Reshaping a nanobody against a bacterial thioredoxin-like protein

The target, a thioredoxin-like fold domain-containing protein: MSHNDKRVHKVEVFSAGCKFCGNVEDEVKQIIGDNDILITYNLNDKSNAVEYYRTADKYGINSVPSVVVDGKLLSCCSSNGFSKDNLAAVLT

The starting binder, a nanobody: EVQLVESGGGLVQAGGSLRLSCVASGITISDDITAWYRQPPGNERDWVATIFGGLRLYADSVKGRFTVSRDNAKNTLYLQMNSLEPEDTATYYCWDWDNGIWGQGTLVTVSS

The two are predicted to dock like this:
């Protein structure tokens, strides 16, 4: 993977407001660059739930927390599924 | 008349299983975002599970023990609850995001 000095990644975190989901958000914030875009989707946000569920469906998300980088789903398969090393590798 | 009616609650010993049903009438739920919530005694209503299309999402506390499913022919949402713990004691509600309606709830009591 090649980087340009101005390359900006869009990172989307899908959660349900759980404690484990919050820990993943914090780890993502530690890994992304200063100019990267971070968007969080709380699927239990009653004001936005329908829109957020439809967005999750578009990405094929079947569990939370899940992370999408530049439109590509990065989620892994268990309570230990998110890997900060996996995220860091995709960003480099 | 639009309504959701939960059933299948009861008293069960820890480690046991129950299957809850939520029958919808007046609406078709096959394309809706539908969910199970629970309200433990003296506490706020907590999210348990959601089903929408191919999505099945679970709260961390119930992953691996609970399974949400839907039978479109019966217009019915299910929650299979296995390996029940006393902490699962609550009134369980079904919820339809698309129509903004709750059921009346079904009580689950898990004894030690």
């Amino acid at each position: 993977m090649s980087h340009n000095d101005k390359r900006v990644h869009k990172v989307e975190v899908f959660s349900a407001g759980c404690k484990f989901c919050g820990n993943v958000e914090d780890e993502v914030k530690q890994i992304i660059g200063d100019n990267d875009i971070l968007i969080t989707y709380n699927l239990n946000d009653k004001s936005n739930a329908v829109e957020y569920y439809r967005t999750a469906d578009k990405y094929g998300i079947n569990s939370v927390p899940s992370v999408v980088v530049d439109g590509k789903l990065l989620s892994c398969c268990s309570s230990n599924g998110f890997s900060k090393d996996n995220l860091a590798a995709v960003l480099t | 008349e639009v309504q959701l009616v939960e059933s299948g609650g009861g008293l069960v010993q820890a480690g046991g299983s129950l299957r809850l049903s939520c029958v919808a009438s007046g609406i078709t739920i096959s394309d809706d975002i539908t969910a199970w919530y629970r309200q433990p005694p003296g506490n706020e209503r907590d999210w348990v599970a959601t089903i929408f299309g191919g999505l099945r999402l679970y709260a961390d506390s119930v992953k691996g023990r609970f399974t949400v499913s839907r039978d479109n022919a019966k217009n019915t949402l299910y929650l299979q609850m296995n390996s029940l713990e006393p902490e699962d004691t609550a009134t369980y509600y079904c919820w339809d995001w698309d129509n903004g309606i709750w059921g009346q709830g079904t009580l689950v009591t898990v004894s030690s």

The site combines a target helix carrying Tyr53, Arg54 and Asp57 with loops around Asn44 and Ile61 to Val64. Numbering runs sequentially along each chain, without an antibody scheme. Nothing here has been made or tested; structures and binding effects alike are predictions. Each candidate is built from, and compared with, the best design so far, the incumbent.

1. Binder Leu55 rests on target Ala56, Asp57 and Ile61, Ala59 has no steady partner, and Asp98 forms a salt bridge with target Arg54. Does L55F+A59M+D98E weaken binding? Result: No, predicted binding is stronger, and this becomes the incumbent. The pose shifts: Phe55 adds target Tyr53, Met59 reaches target Phe20, and Glu98 drops the bridge. Extra hydrophobic contact may outweigh that loss.

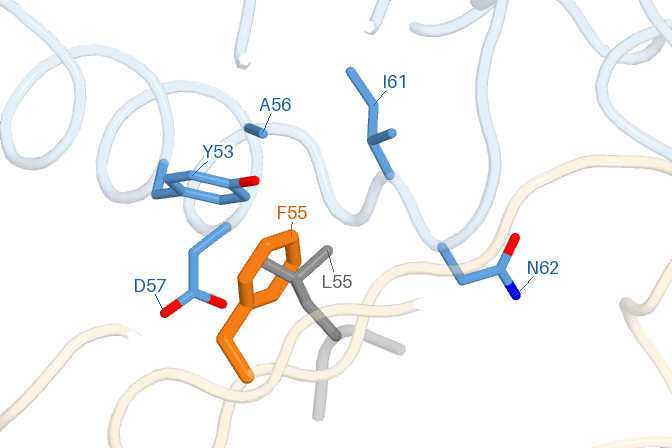
L55F beside target Tyr53, Ala56, Asp57 and Ile61, with the old side chain gray, the new orange and target residues blue. Each close-up shows one of several predicted models, with close polar atoms joined by dashes; only those that persist from model to model count as bonds in the text.

2. Binder Leu57 lies against target Tyr53 and Ile61 to Val64, Tyr58 pairs backbones with target Asn62 and Val64, and Trp95 touches target Lys46. What does L57F+Y58W+W95E do to affinity? Result: It reduces predicted affinity. Glu95 bridges to Lys46 and the backbone pairing survives, but Phe57 leaves target Ser63 and Val64, perhaps fitting that loop poorly.

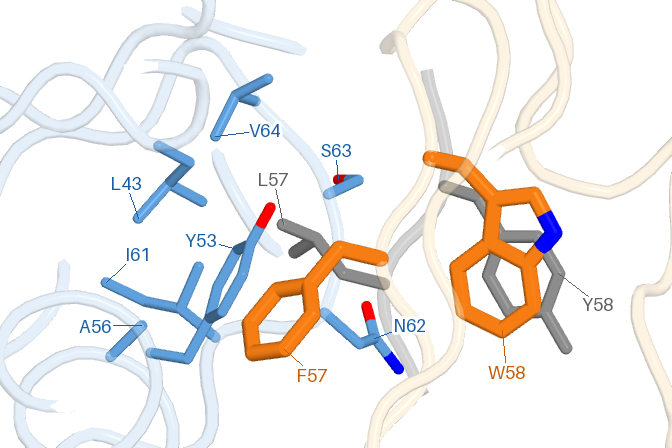
L57F+Y58W near target Tyr53 and Ile61 to Val64.

3. Binder Ile33 covers target Ala49, Val50 and Tyr53; Phe52 covers target Val50, Tyr53 and Arg54; Phe55 covers target Tyr53, Ala56, Asp57 and Ile61. Is I33V+F52Y+F55G a good idea for binding? Result: A bad one; predicted binding drops sharply. No reliable pose emerges, plausibly because trimming positions 33 and 55 removes too much greasy surface.

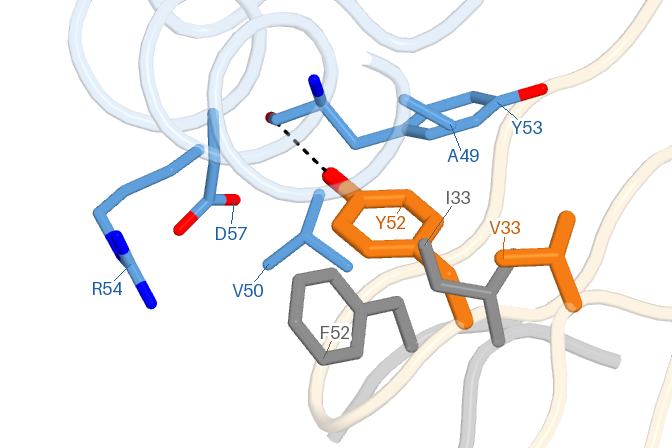
F52Y+I33V near target Val50, Tyr53 and Arg54.

4. Binder Ile33 and Phe55 sit on the target helix, while Arg56 only grazes target Ile61 and Asn62. Does I33V+F55Y+R56N disrupt association? Result: Yes, modelled association suffers. The pose is uncertain, so contacts cannot identify the cause.

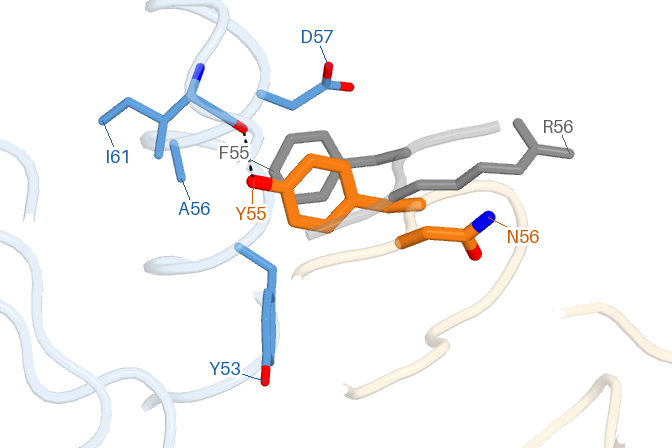
F55Y+R56N near target Tyr53, Asp57 and Ile61.

5. Binder Phe55 packs against target Tyr53, Ala56, Asp57 and Ile61. Does F55Y alone make a weaker binder? Result: No, a stronger one in prediction, and the new incumbent. Tyr55 keeps that packing and hydrogen-bonds to the Ile61 backbone, a likely benefit of its hydroxyl. Suspicion for candidate 4 shifts to I33V or R56N.

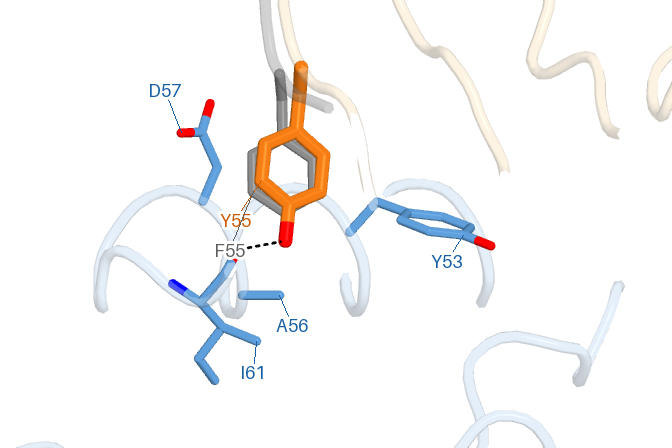
F55Y beside target Tyr53, Ala56, Asp57 and Ile61.

6. Binder Leu57 nestles among target Leu43, Tyr53 and Ile61 to Val64, Tyr58 pairs backbones with that loop, and Met59 brushes target Val64. How does L57H+Y58F+M59A affect affinity? Result: Computed affinity falls steeply. No dependable pose remains; polar histidine may be ill suited to leucine's largely hydrophobic niche.

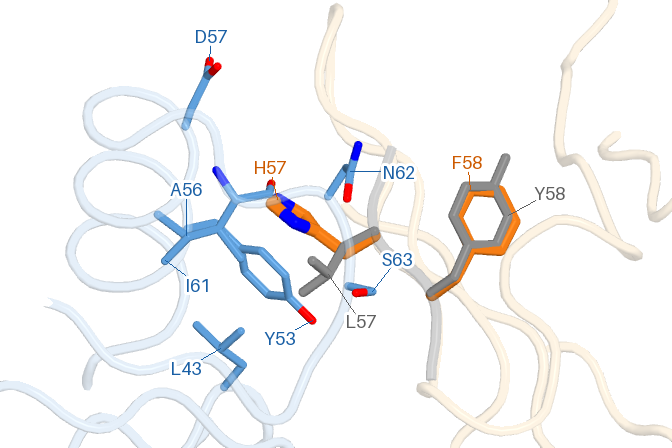
L57H+Y58F laid onto the incumbent's pose, near target Leu43, Tyr53 and Asn62.

7. Binder Ile33 and Leu57 both touch target Tyr53, and Tyr55 bonds to the target Ile61 backbone. Is I33V+Y55W+L57I good or bad for binding? Result: Bad; predicted binding is far weaker. The pose is unresolved, as with every earlier I33V candidate, though losing the tyrosine hydroxyl could also matter.

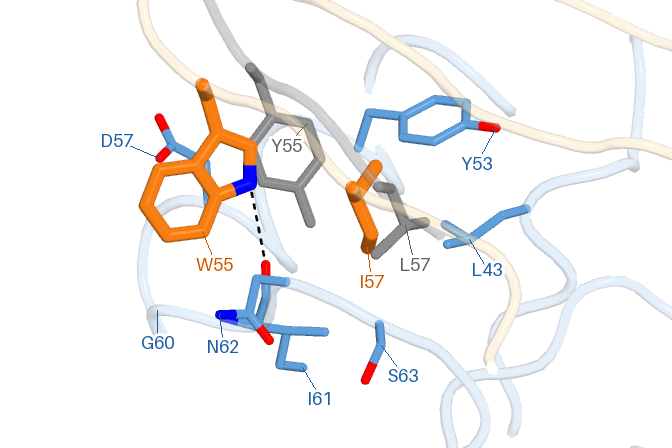
L57I+Y55W near target Leu43, Tyr53, Asp57 and Ile61.

8. Binder Ile33 packs on target Ala49, Val50 and Tyr53, Thr50 hydrogen-bonds to that tyrosine, and Tyr58 pairs with the target loop. Does I33R+T50D+Y58F disrupt association? Result: Yes, severely, by prediction. Asp50 and Phe58 keep their hydrogen bonds, but Arg33 trades its packing for a bond to target Asn44, and binder Tyr55 loses its backbone bond. Charges probably suit this hydrophobic patch poorly.

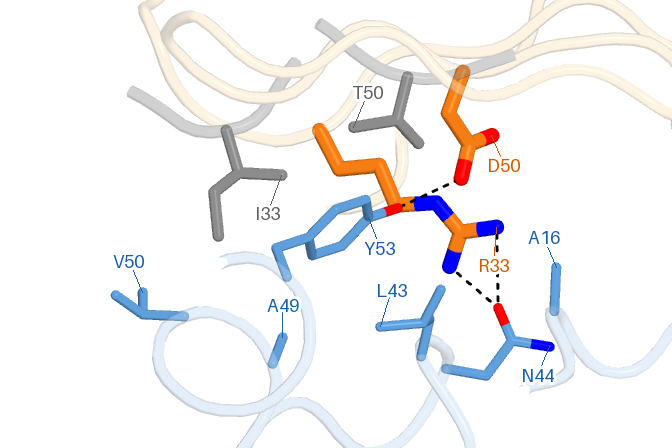
I33R+T50D near target Asn44, Val50 and Tyr53.

9. Binder Ala35 makes no steady contact, Tyr58 pairs backbones with target Asn62 and Val64, and Trp97 lies on target Lys46, Ala49 and Val50, bonding to the Lys46 backbone. Does A35V+Y58I+W97P weaken binding? Result: No, modelled binding strengthens, making this the incumbent. Val35 reaches target Tyr53, Ile58 adds packing on target Ser63, and Pro97 keeps only Val50. Binder Tyr37 now meets target Leu43 and Lys46, while binder Thr50 loses its hydrogen bond. The fit may be snugger, but no single replacement can claim the credit.

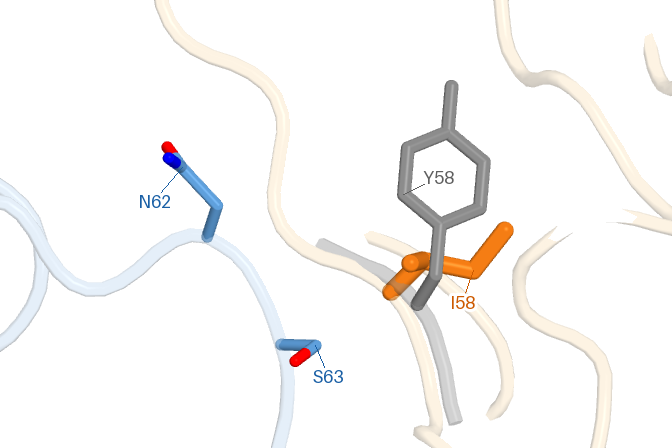
Y58I beside target Asn62 and Ser63.

10. Binder Phe52 spans target Tyr53, Arg54 and Asp57, Arg56 skims target Ile61 and Asn62, and Ile58 touches target Ser63. What does F52K+R56H+I58V do to affinity? Result: It greatly reduces predicted affinity. Val58 keeps its contacts and His56 gains a backbone bond to Asn62. Lys52 bridges to Asp57 but leaves Tyr53, suggesting that a salt bridge cannot substitute for ring packing here.

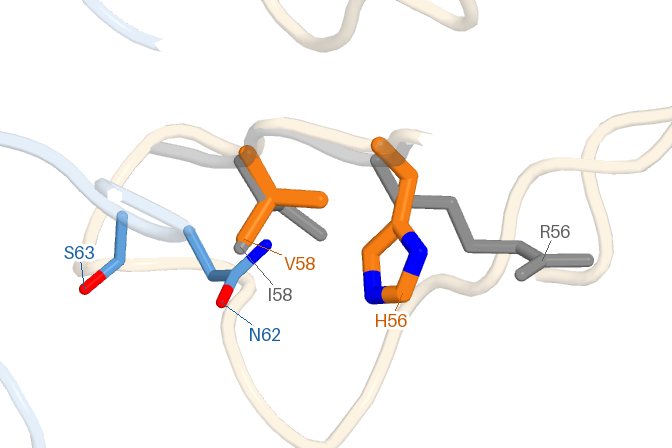
I58V+R56H beside target Asn62 and Ser63.

11. Binder Tyr55 packs on target Ala56, Asp57 and Ile61, now bonding to the backbones of the last two. Is Y55E a good idea? Result: No, predicted binding plunges. Glu55 loses those bonds and most of the packing, and its negative charge sits near Asp57, which likely repels it.

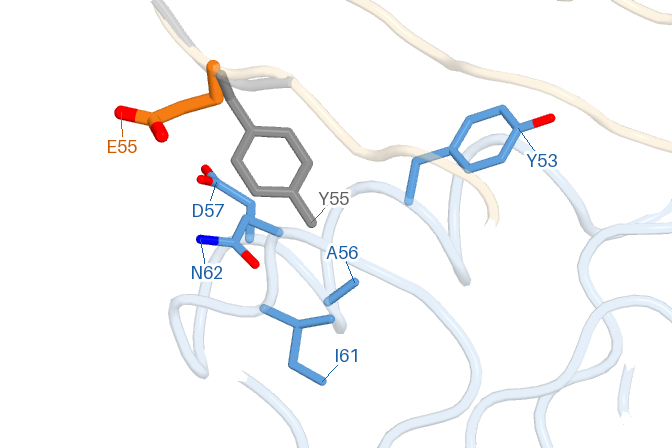
Y55E beside target Ala56, Asp57 and Ile61.

12. Binder Phe52 lies on target Tyr53, Arg54 and Asp57, Tyr55 bonds to the target backbone, and Arg56 hardly engages. Does F52H+Y55F+R56K disrupt association? Result: Yes, computed association weakens. His52 makes only glancing contact, Phe55 loses Ile61 and the hydrogen bonds, and Lys56 stays marginal. Either ring change could be responsible.

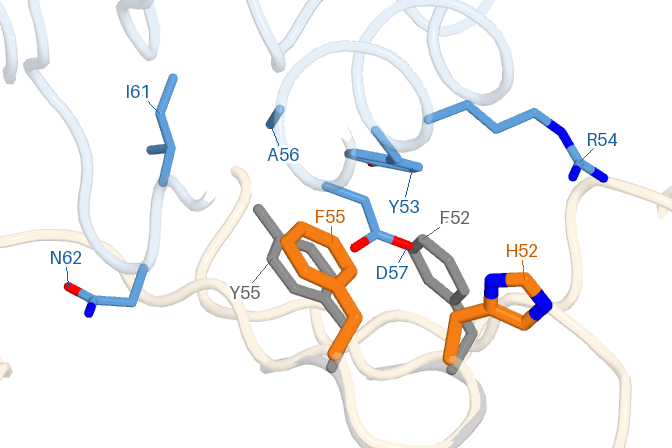
Y55F+F52H near target Tyr53, Arg54, Asp57 and Ile61.

13. Binder Val35 touches target Tyr53, Tyr55 holds target Asp57 and Ile61, and Ile58 runs along target Asn62 to Val64. Does V35Y+Y55W+I58L make a weaker binder? Result: Yes, predicted to be much weaker. No trustworthy pose is found; the larger rings may crowd the helix.

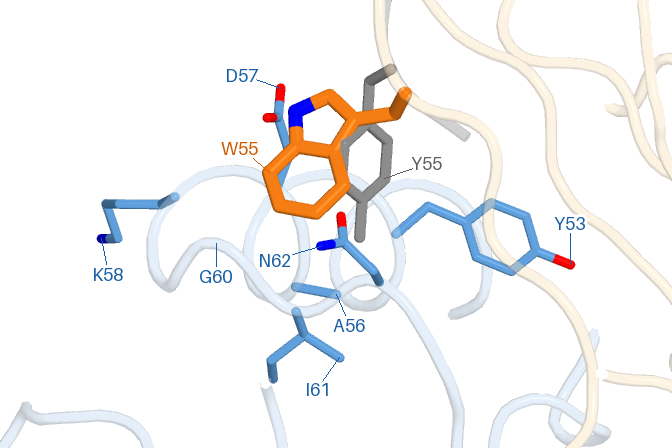
Y55W laid onto the incumbent's pose, near target Ala56, Asp57 and Ile61.

14. Binder Phe52 and Tyr55 flank target Asp57, and Leu57 contacts target Leu43 and Ile61 to Val64. What happens to affinity with F52Y+Y55F+L57I? Result: Expected affinity declines. Tyr52 gains a hydrogen bond to Asp57, but Phe55 lacks the backbone bonds and Ile57 misses Val64. The gain apparently does not cover the losses.

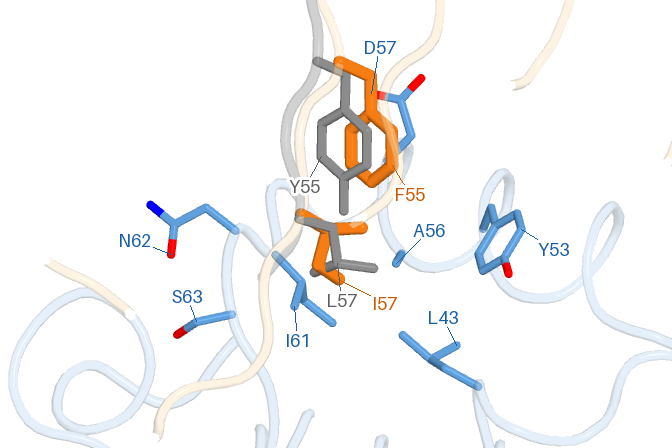
L57I+Y55F near target Leu43, Asp57, Ile61 and Ser63.

15. Binder Val35 rests on target Tyr53, Arg56 skims the target loop, and Gly100 has no steady partner. Is V35A+R56K+G100D good or bad for binding? Result: Neither; predicted binding holds about steady, and the incumbent stays. Ala35 only brushes Tyr53, which gains a hydrogen bond from binder Tyr37, while Lys56 and Asp100 remain peripheral. Valine thus seems dispensable at 35.

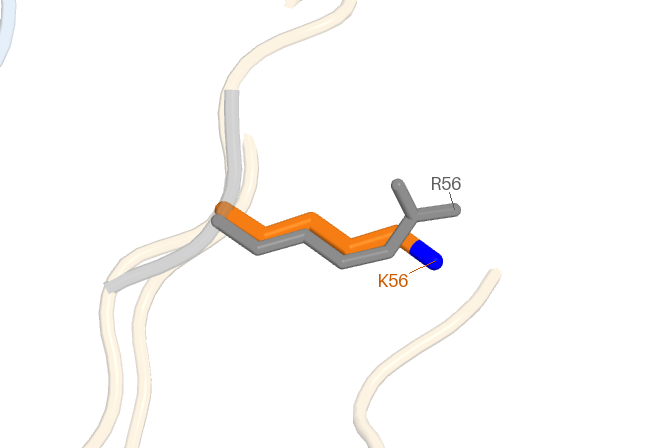
R56K, with no target residue close enough to be drawn.

16. Binder Ile33, Val35 and Thr50 all press on target Tyr53, with Ile33 also reaching target Val50 and Arg54. Does I33M+V35K+T50W disrupt association? Result: Yes, modelled association is far poorer. The pose cannot be placed reliably; added bulk and charge probably do not fit around Tyr53.

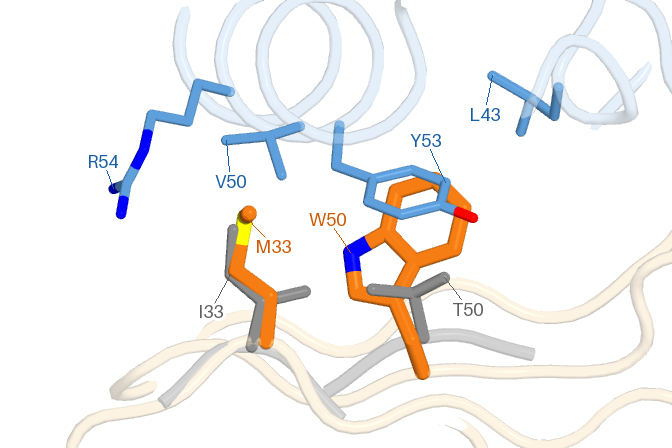
I33M+T50W laid onto the incumbent's pose, near target Val50, Tyr53 and Arg54.

17. Binder Trp95 packs against target Lys46 and Ala49. Does W95Y weaken binding? Result: Yes, predicted binding is weaker. Tyr95 keeps Lys46 but misses Ala49, and binder Ile33 slips off target Arg54. Tryptophan's broader ring likely fills this space better.

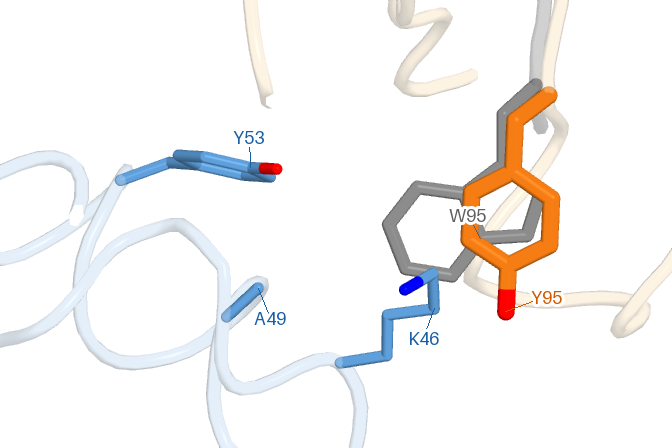
W95Y near target Lys46, Ala49 and Tyr53.

18. Binder Val35 and Thr50 touch target Tyr53, and Tyr55 bonds to the backbone of target Asp57 and Ile61. What does V35I+T50E+Y55I do to affinity? Result: It lowers computed affinity drastically. No convincing pose appears; burying a glutamate or removing the tyrosine could each be costly.

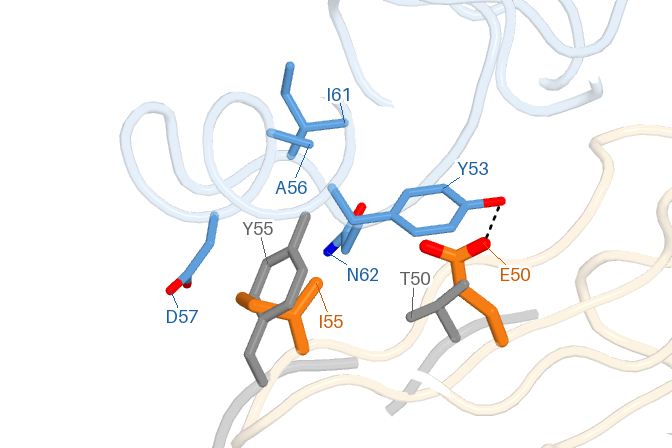
Y55I+T50E near target Tyr53, Asp57 and Ile61.

19. Binder Phe52 covers target Tyr53, Arg54 and Asp57, Tyr55 covers target Ala56, Asp57 and Ile61, and Arg56 grazes the loop. Is F52L+Y55E+R56Y a good idea? Result: A bad one; predicted binding falls heavily. Leu52 loses Arg54, Glu55 scarcely engages, and Tyr56 gains a backbone bond to target Asn62. Judging by candidate 11, Y55E may be explanation enough.

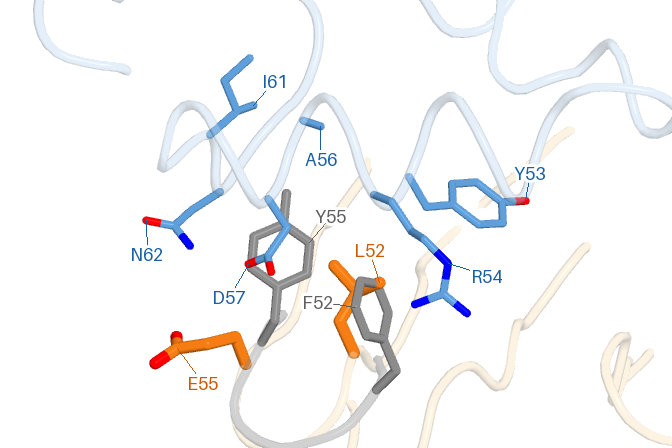
F52L+Y55E near target Tyr53, Arg54 and Asp57.

The best design is candidate 9, carrying A35V+L55Y+Y58I+A59M+W97P+D98E. Its interface is confidently modelled, with binder Glu98 now bridging to target Arg54, and its predicted binding far exceeds the start's.

Its sequence: EVQLVESGGGLVQAGGSLRLSCVASGITISDDITVWYRQPPGNERDWVATIFGGYRLIMDSVKGRFTVSRDNAKNTLYLQMNSLEPEDTATYYCWDPENGIWGQGTLVTVSS

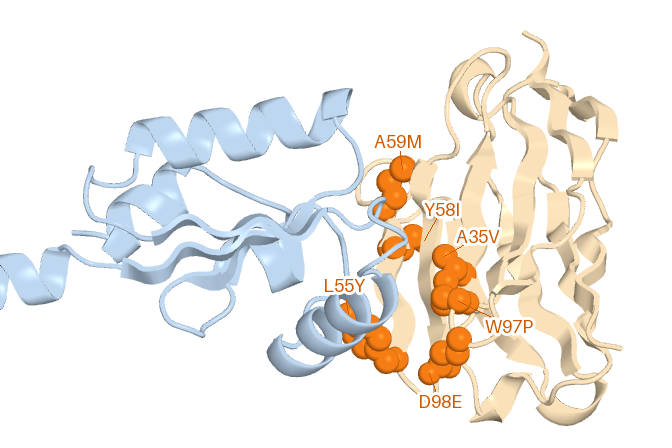
The final complex, target pale blue and binder pale orange, with side chains that differ from the start as orange spheres.

The predictions favor a close, mostly hydrophobic collar around target Tyr53: binder Ile33, Phe52, Thr50 and a small residue at 35, with framework Trp47 alongside. Single replacements give the firmest evidence, favoring tyrosine at binder 55, which both packs and bonds to the target backbone, and tryptophan at 95, against target Lys46 and Ala49. Along the target loop from Ile61 to Val64, they favor leucine at binder 57 and intact backbone pairing at 58, which several side chains preserve.

They argue against an acid at binder 55, next to target Asp57. Less firmly, since these replacements come in groups, they discourage shortening Ile33, putting charge or bulk around target Tyr53, and giving up packing for a new salt bridge.